Client: The site on this Peribacillus recombinase family protein is mostly helical, with greasy side chains set among charged ones. A nanobody has to cover the first kind without stranding the second.

The target is: MLIKTVAIYNRISRDNNESEDVLLNHRTITKRLCESKSYKYKLYEEIESGGKFEERKVLLQLLKDIAQGLYDGLVVVELSRIARDNLYSQMIAKVLEENDVPIITPSRIFNLNDESDRFMFDVSLTFI

The starting nanobody is: EVQLVESGGGLVQAGGSLRLSCVASGITFPDQLMAWYRQPPGNERDWVATILLGLTIVADSVKGRFTVSRDNAKNTLYLQMNSLEPEDTATYYCWDFNSEIWGQGTLVTVSS

Computed backbone of the complex, before any changes:
């Protein structure tokens, strides 16, 4: 699998009192990762408040763009930044699996069509 | 101008089925993200199901009972509701992501 063009997704949560400094730090980490790998990238950044589906506009636009074939990979600081609850995680996982889009973190690449990687993704929801 | 019109609601006995329709105008199928929500009497609006480019997912509470689909030629989003329970009683709304438009809703009442 050749990864050339990726989406970066960075999210912070007002529910956890996270500041914009956290978002800036995550932006720096994910941009540096992409630069080190020579990925072309587009940023998707979100400040989440509440857990309502309609309020996750940036995430929803990202999933639509992935489903349209715009990206070879999804870059995040860690798995827990993608999904917060079981509802969104199942939609996200389905979109990524069906479009063959891996999740890329500083530590490794996760392929959700792989059973152990999917288990790691699902477990990340339990400890947040 | 985007318009969403729901229909198909009504009174049904527990265990019964209904098929809701949402006819859309002013949007381009099939690449739109669309969803069904419901608002039980006296409660907040809850997510029920989403469709994105043919990929579908439903809420855990209705998994195995509700199915979302759409007919691009008719610009219509469907919600097939089977094995209905009294707790499914709600006003059901369709929603379009791009326009952020809600329909007016269609009432479903499930009697025991």
């Amino acid at each position: 699998m050749l990864i050339k063009t990726v989406a970066i997704y960075n999210r912070i949560s007002r529910d956890n009192n996270e500041s914009e400094d956290v978002l800036l730090n995550h932006r720096t980490i994910t941009k540096r990762l992409c630069e080190s790998k020579s990925y072309k990238y587009k940023l998707y950044e979100e400040i989440e408040s509440g857990g309502k589906f309609e309020e996750r506009k940036v995430l929803l636009q990202l999933l639509k763009d992935i489903a349209q074939g715009l990206y070879d990979g999804l870059v995040v600081v860690e798995l827990s930044r993608i999904a917060r609850d079981n509802l969104y995680s199942q939609m996200i996982a389905k979109v990524l699996e069906e479009n063959d889009v891996p999740i890329i973190t500083p530590s490794r690449i996760f392929n959700l069509n792989d059973e152990s990687d999917r288990f790691m993704f699902d477990v990340s929801l339990t400890f947040i | 101008e985007v318009q969403l019109v729901e229909s198909g609601g009504g009174l049904v006995q527990a265990g019964g089925s209904l098929r809701l329709s949402c006819v859309a105008s002013g949007i381009t199928f099939p690449d739109q993200l669309m969803a069904w929500y419901r608002q039980p009497p006296g409660n907040e609006r809850d997510w029920v199901a989403t469709i994105l480019l043919g990929l579908t997912i439903v809420a855990d509470s209705v998994k195995g009972r509700f199915t979302v689909s759409r007919d691009n030629a008719k610009n219509t989003l469907y919600l097939q509701m089977n094995s209905l329970e009294p707790e499914d009683t709600a006003t059901y709304y369709c929603w379009d992501f791009n326009s952020e438009i809600w329909g007016q809703g269609t009432l479903v009442t499930v009697s025991s």

Consultant: All structures and outcomes here are computed, with no experiment to confirm them. Numbering runs sequentially along each chain, not by an antibody scheme. Swapped residues always belong to the nanobody, and each trial is compared with the parent sequence, the best design so far.

Client: Take L55D/N98Y. In CDR2, Leu55 rests on target Lys94, Val95 and Glu98; in CDR3, Asn98 hydrogen-bonds to target Lys64. Is this affinity-enhancing, affinity-reducing or neutral?

Consultant: Affinity-reducing, by prediction, with no reliable pose. Aspartate may be repelled by target Glu98, though the tyrosine could also be responsible.

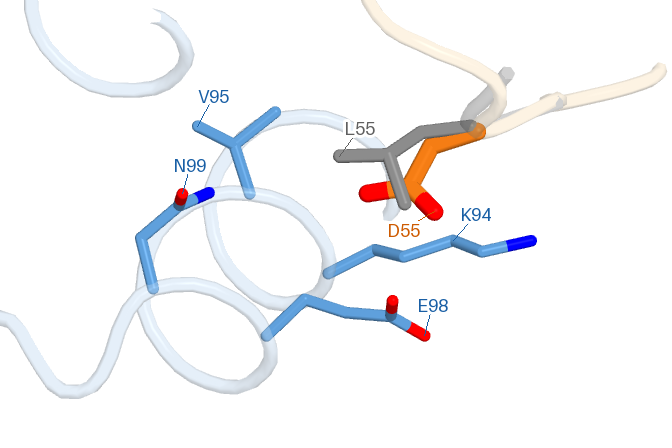
L55D laid onto the earlier pose near target Lys94, Val95 and Glu98, with the old side chain gray, the new orange and target residues blue. Throughout, dashed lines are the polar contacts of just the one model drawn; the description keeps to bonds found in a majority of the models.

Client: In I57A/E100D, CDR2's Ile57 lies against target Gln90 and Met91, and CDR3's Glu100 pairs with target Lys57. Is the effect positive, negative or null?

Consultant: The predicted effect is negative, and the placement is uncertain. Alanine may be too short to cover target Met91.

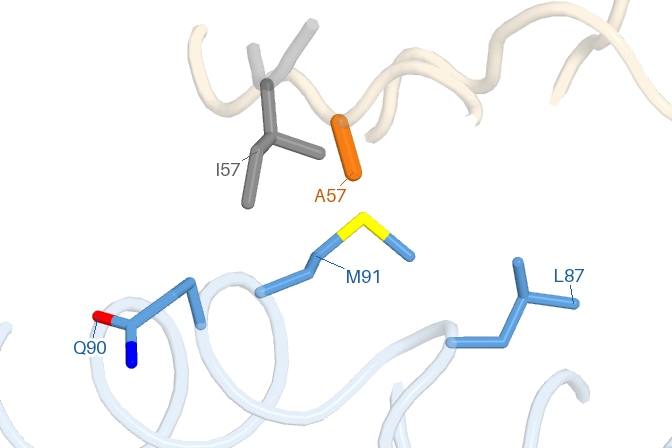
I57A with target Leu87, Gln90 and Met91.

Client: I can only fund better binders. Does L33F/F97E qualify? CDR1's Leu33 touches target Leu60, and CDR3's Phe97 touches target Lys57, Leu60 and Gln61.

Consultant: It doesn't; predicted binding falls, without a trustworthy pose. Added bulk or charge beside target Leu60 could explain it.

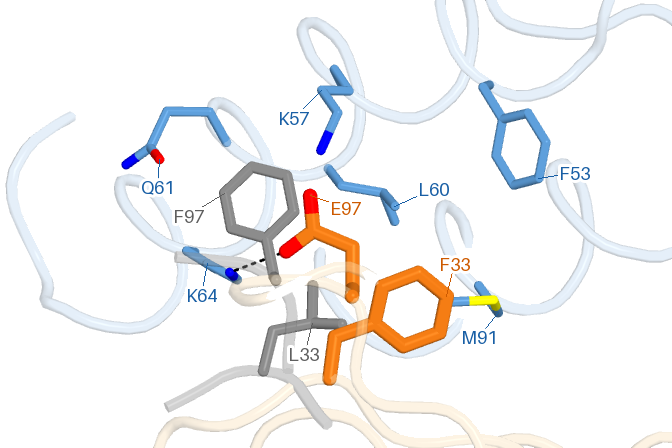
L33F/F97E around target Lys57, Leu60 and Gln61.

Client: Would I regret ordering I57S/E100G? Ile57 covers target Gln90 and Met91, and Glu100 has its salt bridge to target Lys57.

Consultant: Probably; modelled binding worsens and no dependable pose emerges. Both swaps shrink side chains, presumably sacrificing packing and charge pairing.

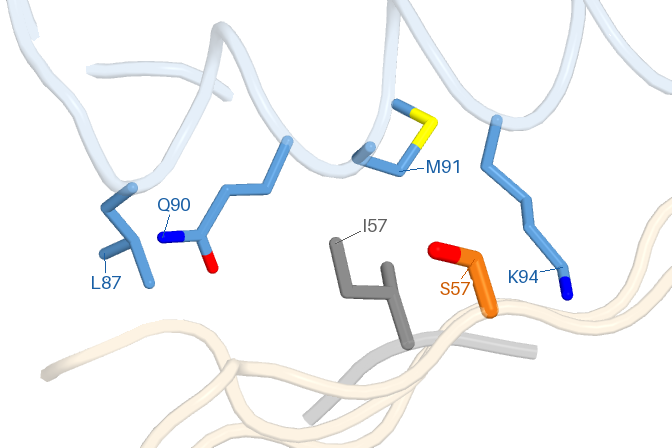
I57S with target Gln90, Met91 and Lys94.

Client: Does T50V/E100D hold on more tightly? CDR2's Thr50 meets target Phe53 and Met91, while Glu100 pairs with target Lys57.

Consultant: Yes, far more tightly in the prediction, so it becomes the parent sequence. Val50 contacts target Phe53, Asp100 keeps the salt bridge, and nanobody Ile57 gains target Lys94. Trading threonine's hydroxyl for a methyl plausibly suits this oily patch, though neither swap is isolated.

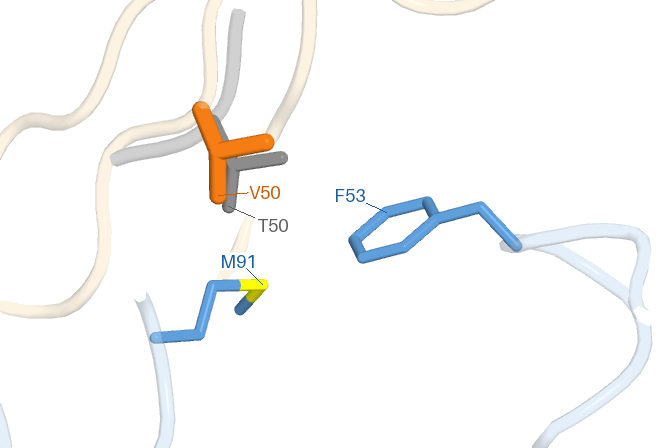
T50V with target Phe53 and Met91.

Client: Does L52M/F97Y improve complementarity? CDR2's Leu52 sits against target Leu63 and Lys64, and Phe97 against target Lys57, Leu60 and Gln61.

Consultant: No, predicted binding is about unchanged, so the parent sequence stays. The pose shifts: Met52 touches target Leu63 and Met91, and Tyr97 meets target Leu60 and Tyr88 while hydrogen-bonding to the target's Arg56 backbone. Nanobody Leu33 loses target Leu60, so gains and losses may cancel.

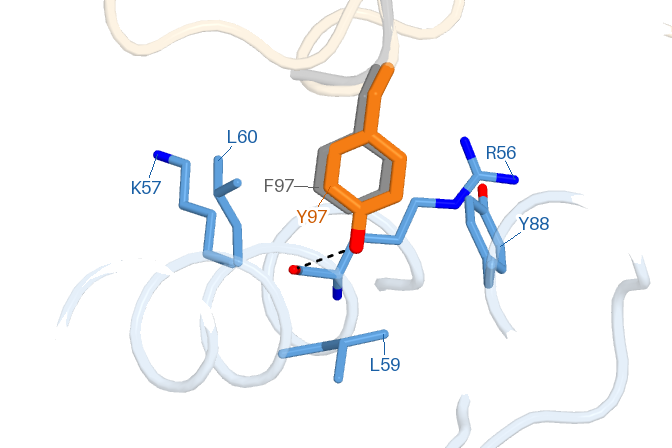
F97Y near target Arg56, Leu60 and Tyr88, with the old binder laid onto the new pose.

Client: How would you classify L55Q/I57D? Leu55 covers target Lys94 and Val95; Ile57 covers target Gln90, Met91 and Lys94.

Consultant: As strongly affinity-reducing in the model, with no credible pose. Polar groups probably make poor covers for target Met91 and Val95.

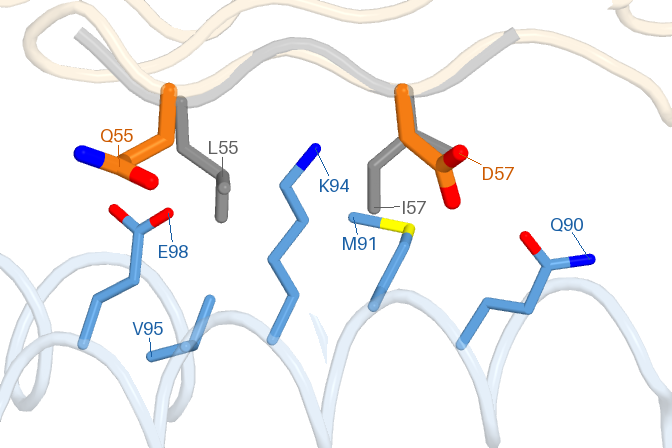
L55Q/I57D laid onto the earlier pose near target Met91, Lys94 and Val95.

Client: L55F/D100W replaces Leu55, on target Lys94 and Val95, and Asp100, paired with target Lys57. Positive, negative or null?

Consultant: Negative, as computed. Phe55 keeps both contacts, while Trp100 leans on target Glu54 and Lys57. Losing the salt bridge may be the cost.

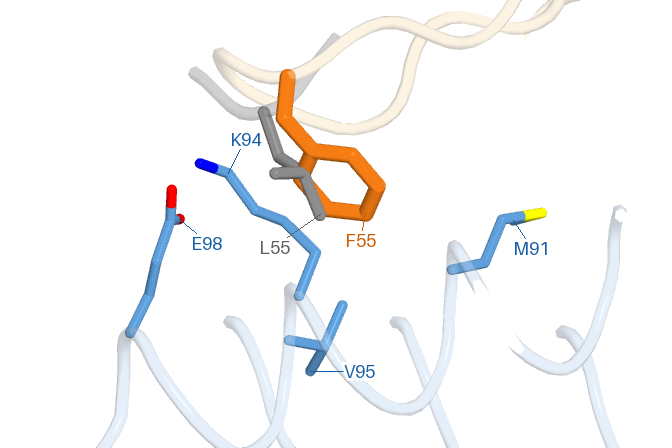
L55F with target Lys94, Val95 and Glu98.

Client: Does L55H/T56Y earn a place in my budget? Leu55 touches target Lys94 and Val95, and neighbouring Thr56 makes a backbone hydrogen bond to that lysine.

Consultant: It doesn't; predicted binding drops sharply and the pose is unresolved. Two new rings may disturb how CDR2 lies along the helix.

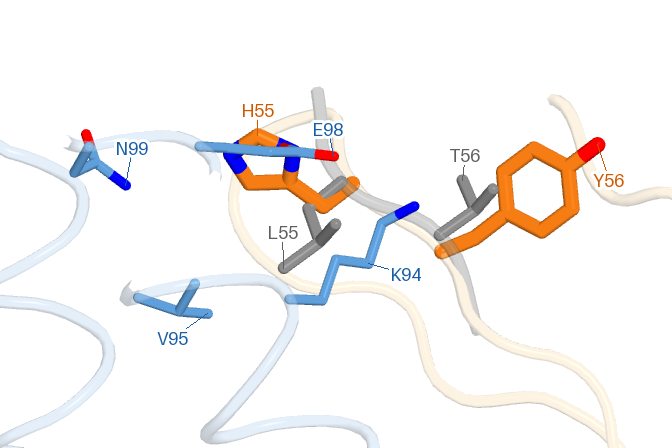
L55H/T56Y near target Lys94, Val95 and Glu98.

Client: Is L52G/L53P an order I'd regret? Leu52 contacts target Leu63 and Lys64, and neighbouring Leu53 contacts target Ala67.

Consultant: Probably; expected binding is much worse, with no settled pose. Glycine removes a side chain and proline restricts the backbone, so the loop may lose both packing and shape.

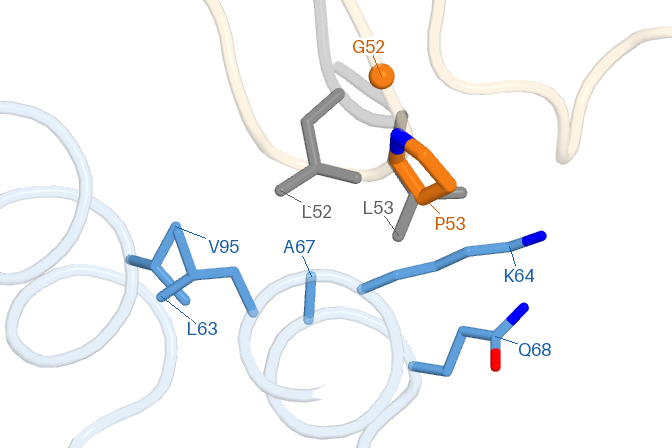
L52G/L53P laid onto the earlier pose near target Leu63, Lys64 and Ala67.

Client: Does L52I/I57Q grip harder? Leu52 lies on target Leu63 and Lys64, and Ile57 on target Gln90, Met91 and Lys94.

Consultant: Seemingly not; its modelled grip loosens greatly, leaving no reliable placement. Every replacement of Ile57 so far accompanies a loss, suggesting a need for hydrophobic bulk, though isoleucine's branching at 52 may also matter.

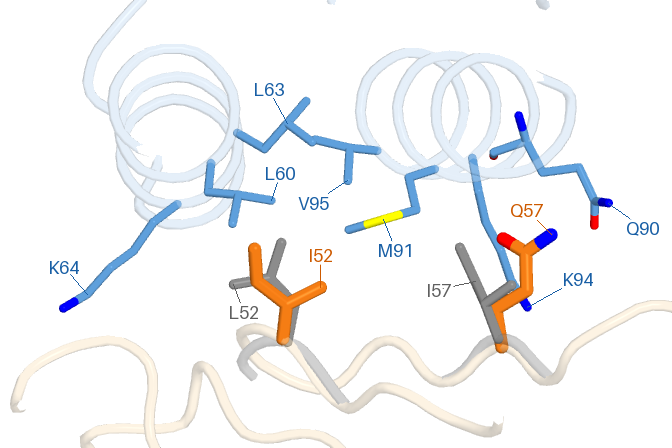
L52I/I57Q laid onto the earlier pose near target Leu63, Gln90 and Met91.

Client: Is the fit better with V50T/L55I? Val50 touches target Phe53, and Leu55 touches target Lys94 and Val95.

Consultant: No, predicted binding worsens. Ile55 keeps both partners, while Thr50 meets target Met91 instead of Phe53. The restored hydroxyl may be unwelcome there.

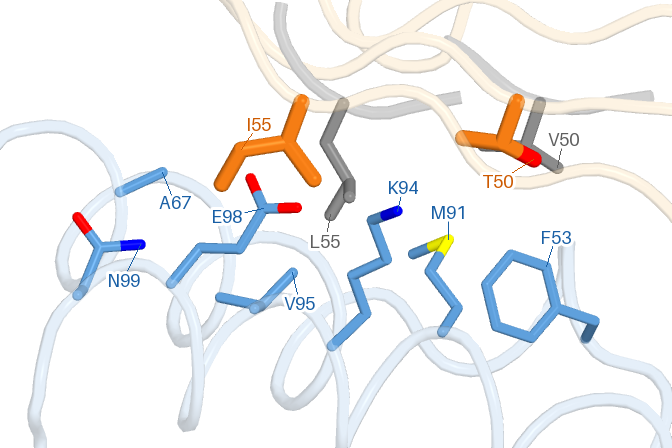
V50T/L55I with target Phe53, Met91, Lys94 and Val95.

Client: Which class does L52R/L55I fall in? Leu52 adjoins target Leu63 and Lys64; Leu55 adjoins target Lys94 and Val95.

Consultant: Strongly affinity-reducing, by prediction, with no convincing pose. Ile55 retains a pose in the previous trial, so I suspect arginine's charge beside target Lys64.

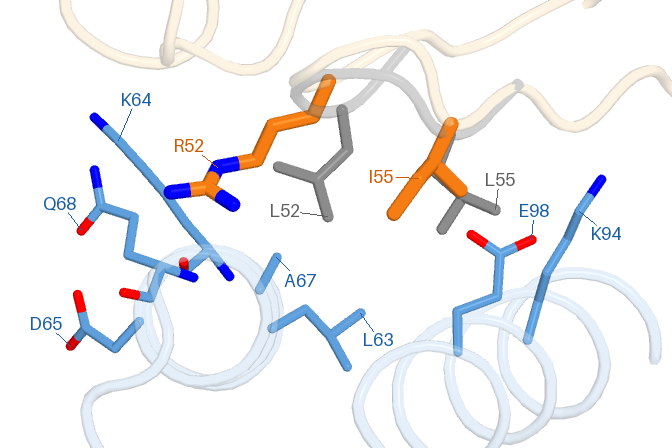
L52R/L55I laid onto the earlier pose near target Leu63, Lys64 and Lys94.

Client: Which way does L53M/D100T move affinity? Leu53 rests on target Ala67, and Asp100 pairs with target Lys57.

Consultant: Steeply downward in the prediction, and the pose is uncertain. Threonine cannot form the salt bridge, but that may not explain so large a loss.

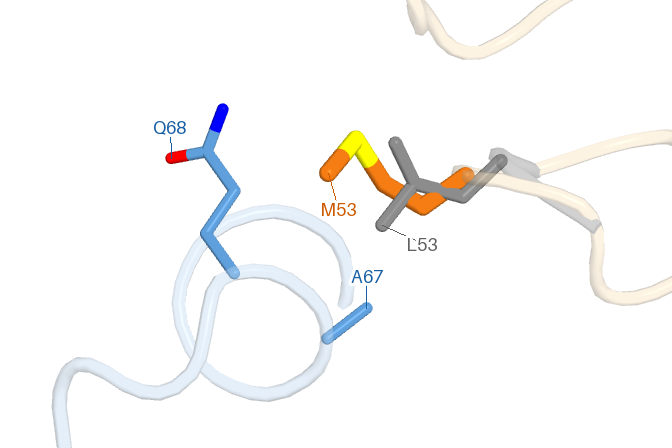
L53M with target Ala67 and Gln68.

Client: Does F97I/N98D qualify for funding? Phe97 contacts target Lys57, Leu60 and Gln61, while Asn98 only grazes target Lys64.

Consultant: It qualifies; predicted binding rises, making this the parent sequence. Ile97 touches target Leu60 and Met91, and Asp98 forms a salt bridge with target Lys64. Nanobody Trp47 also gains target Gln90. Charge pairing and more compact packing may both contribute.

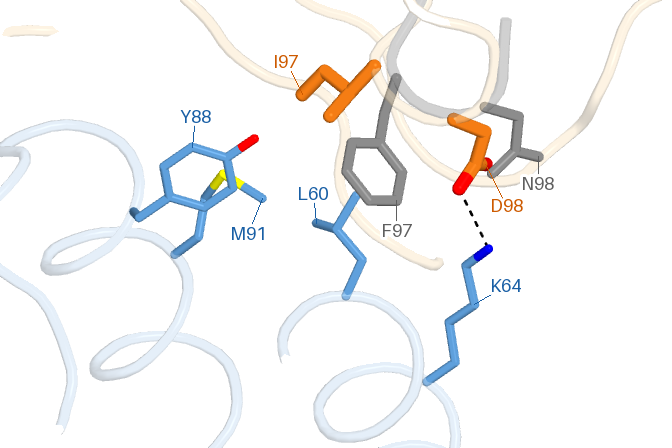
F97I/N98D near target Leu60, Lys64 and Met91, with the old binder laid onto the new pose.

Client: Would I regret L33I/W95E? Leu33 now touches target Leu60 and Lys64, and CDR3's Trp95 touches target Leu87.

Consultant: No, modelled binding improves, and it becomes the parent sequence. Ile33 keeps both partners, and Glu95 has no lasting target contact. Nanobody Asp31 gains a backbone hydrogen bond to target Lys64, while other contacts come and go. The swapped residues' own contacts don't explain the gain.

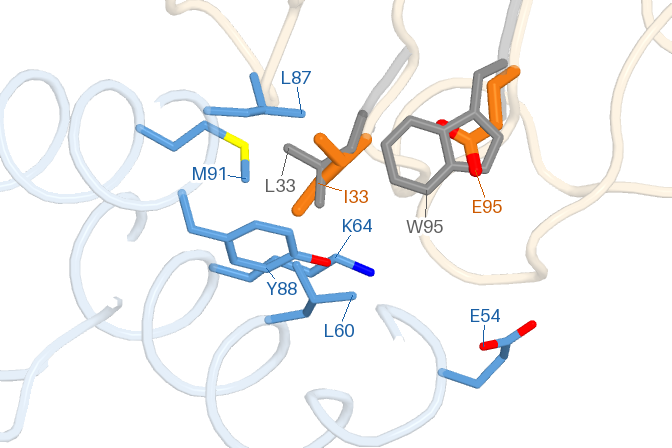
L33I/W95E near target Leu60, Lys64 and Leu87.

Client: Does G54Q/L55Y hold more tightly? CDR2's Gly54 has no consistent partner, and Leu55 covers target Lys94, Val95 and Glu98.

Consultant: Seemingly not; its predicted grip is similar, so the parent sequence stands. Gln54 brushes target Ala67. Tyr55 keeps leucine's partners, adds target Ala67 and hydrogen-bonds to target Asn99. Such bonds may merely replace ones to water.

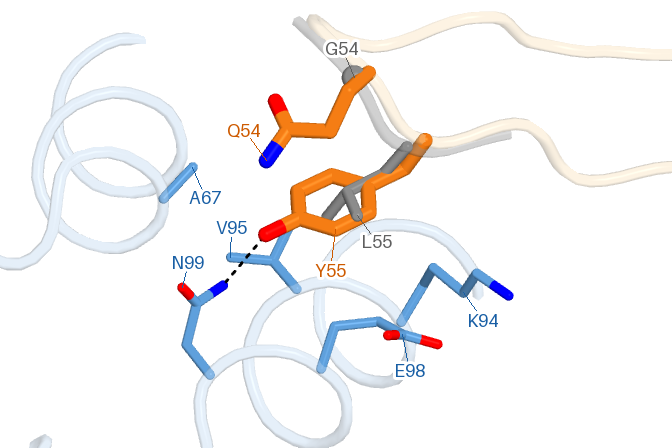
G54Q/L55Y with target Ala67, Val95 and Asn99.

Client: Does Q32D/V50T improve complementarity? CDR1's Gln32 skims target Lys64, and Val50 now sits on target Leu87 and Met91.

Consultant: No, computed binding worsens. Asp32 forms a salt bridge with target Lys64, but the pose shifts, Thr50 moves to target Leu60, and nanobody Trp47 loses target Asn86 and Gln90. Both trials restoring threonine fare worse, which suggests a preference for valine.

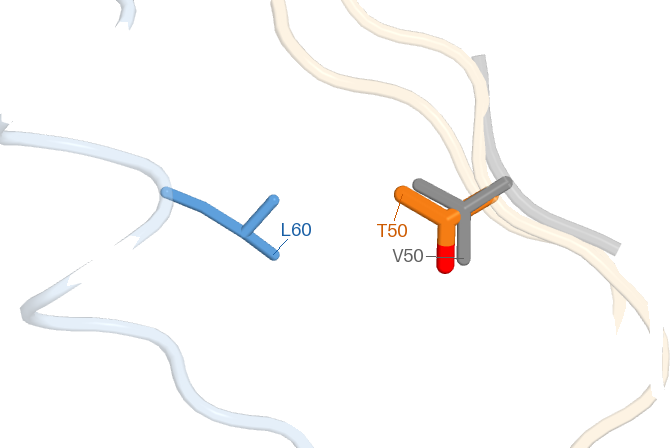
V50T near target Leu60, with the old binder laid onto the new pose.

Client: Which design is best overall?

Consultant: The one carrying L33I/T50V/W95E/F97I/N98D/E100D, predicted to bind far better than the start, with a confidently modelled interface.

Its sequence is: EVQLVESGGGLVQAGGSLRLSCVASGITFPDQIMAWYRQPPGNERDWVAVILLGLTIVADSVKGRFTVSRDNAKNTLYLQMNSLEPEDTATYYCEDIDSDIWGQGTLVTVSS

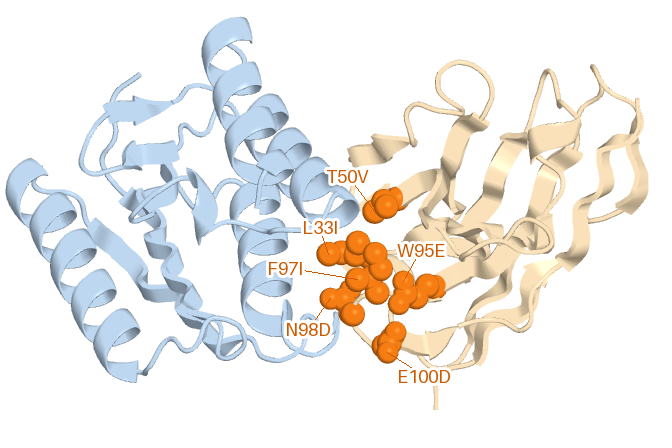
The whole final complex, target pale blue and nanobody pale orange, with side chains that differ from the start as orange spheres.

Client: So what does this target want?

Consultant: The predictions favor aliphatic side chains over its greasy surface. Nanobody Ile33 and Ile97 cover target Leu60, Val50 covers target Leu87 and Met91, and Leu52 covers target Leu63 and Val95. Nanobody Leu55 and Ile57 line the target helix from Gln90 to Glu98, with framework Trp47 on target Asn86, Leu87 and Gln90.

They also favor an acid at nanobody position 98, facing target Lys64. Nanobody Asp100 is less clear: trials removing that charge fare worse, yet it ends up near the like-charged target Glu54.

Because swaps come in pairs, single-residue lessons remain inferences. Still, the predictions argue against small or polar residues at nanobody position 57, threonine at 50, glycine or arginine at 52, and aspartate, glutamine or histidine at 55.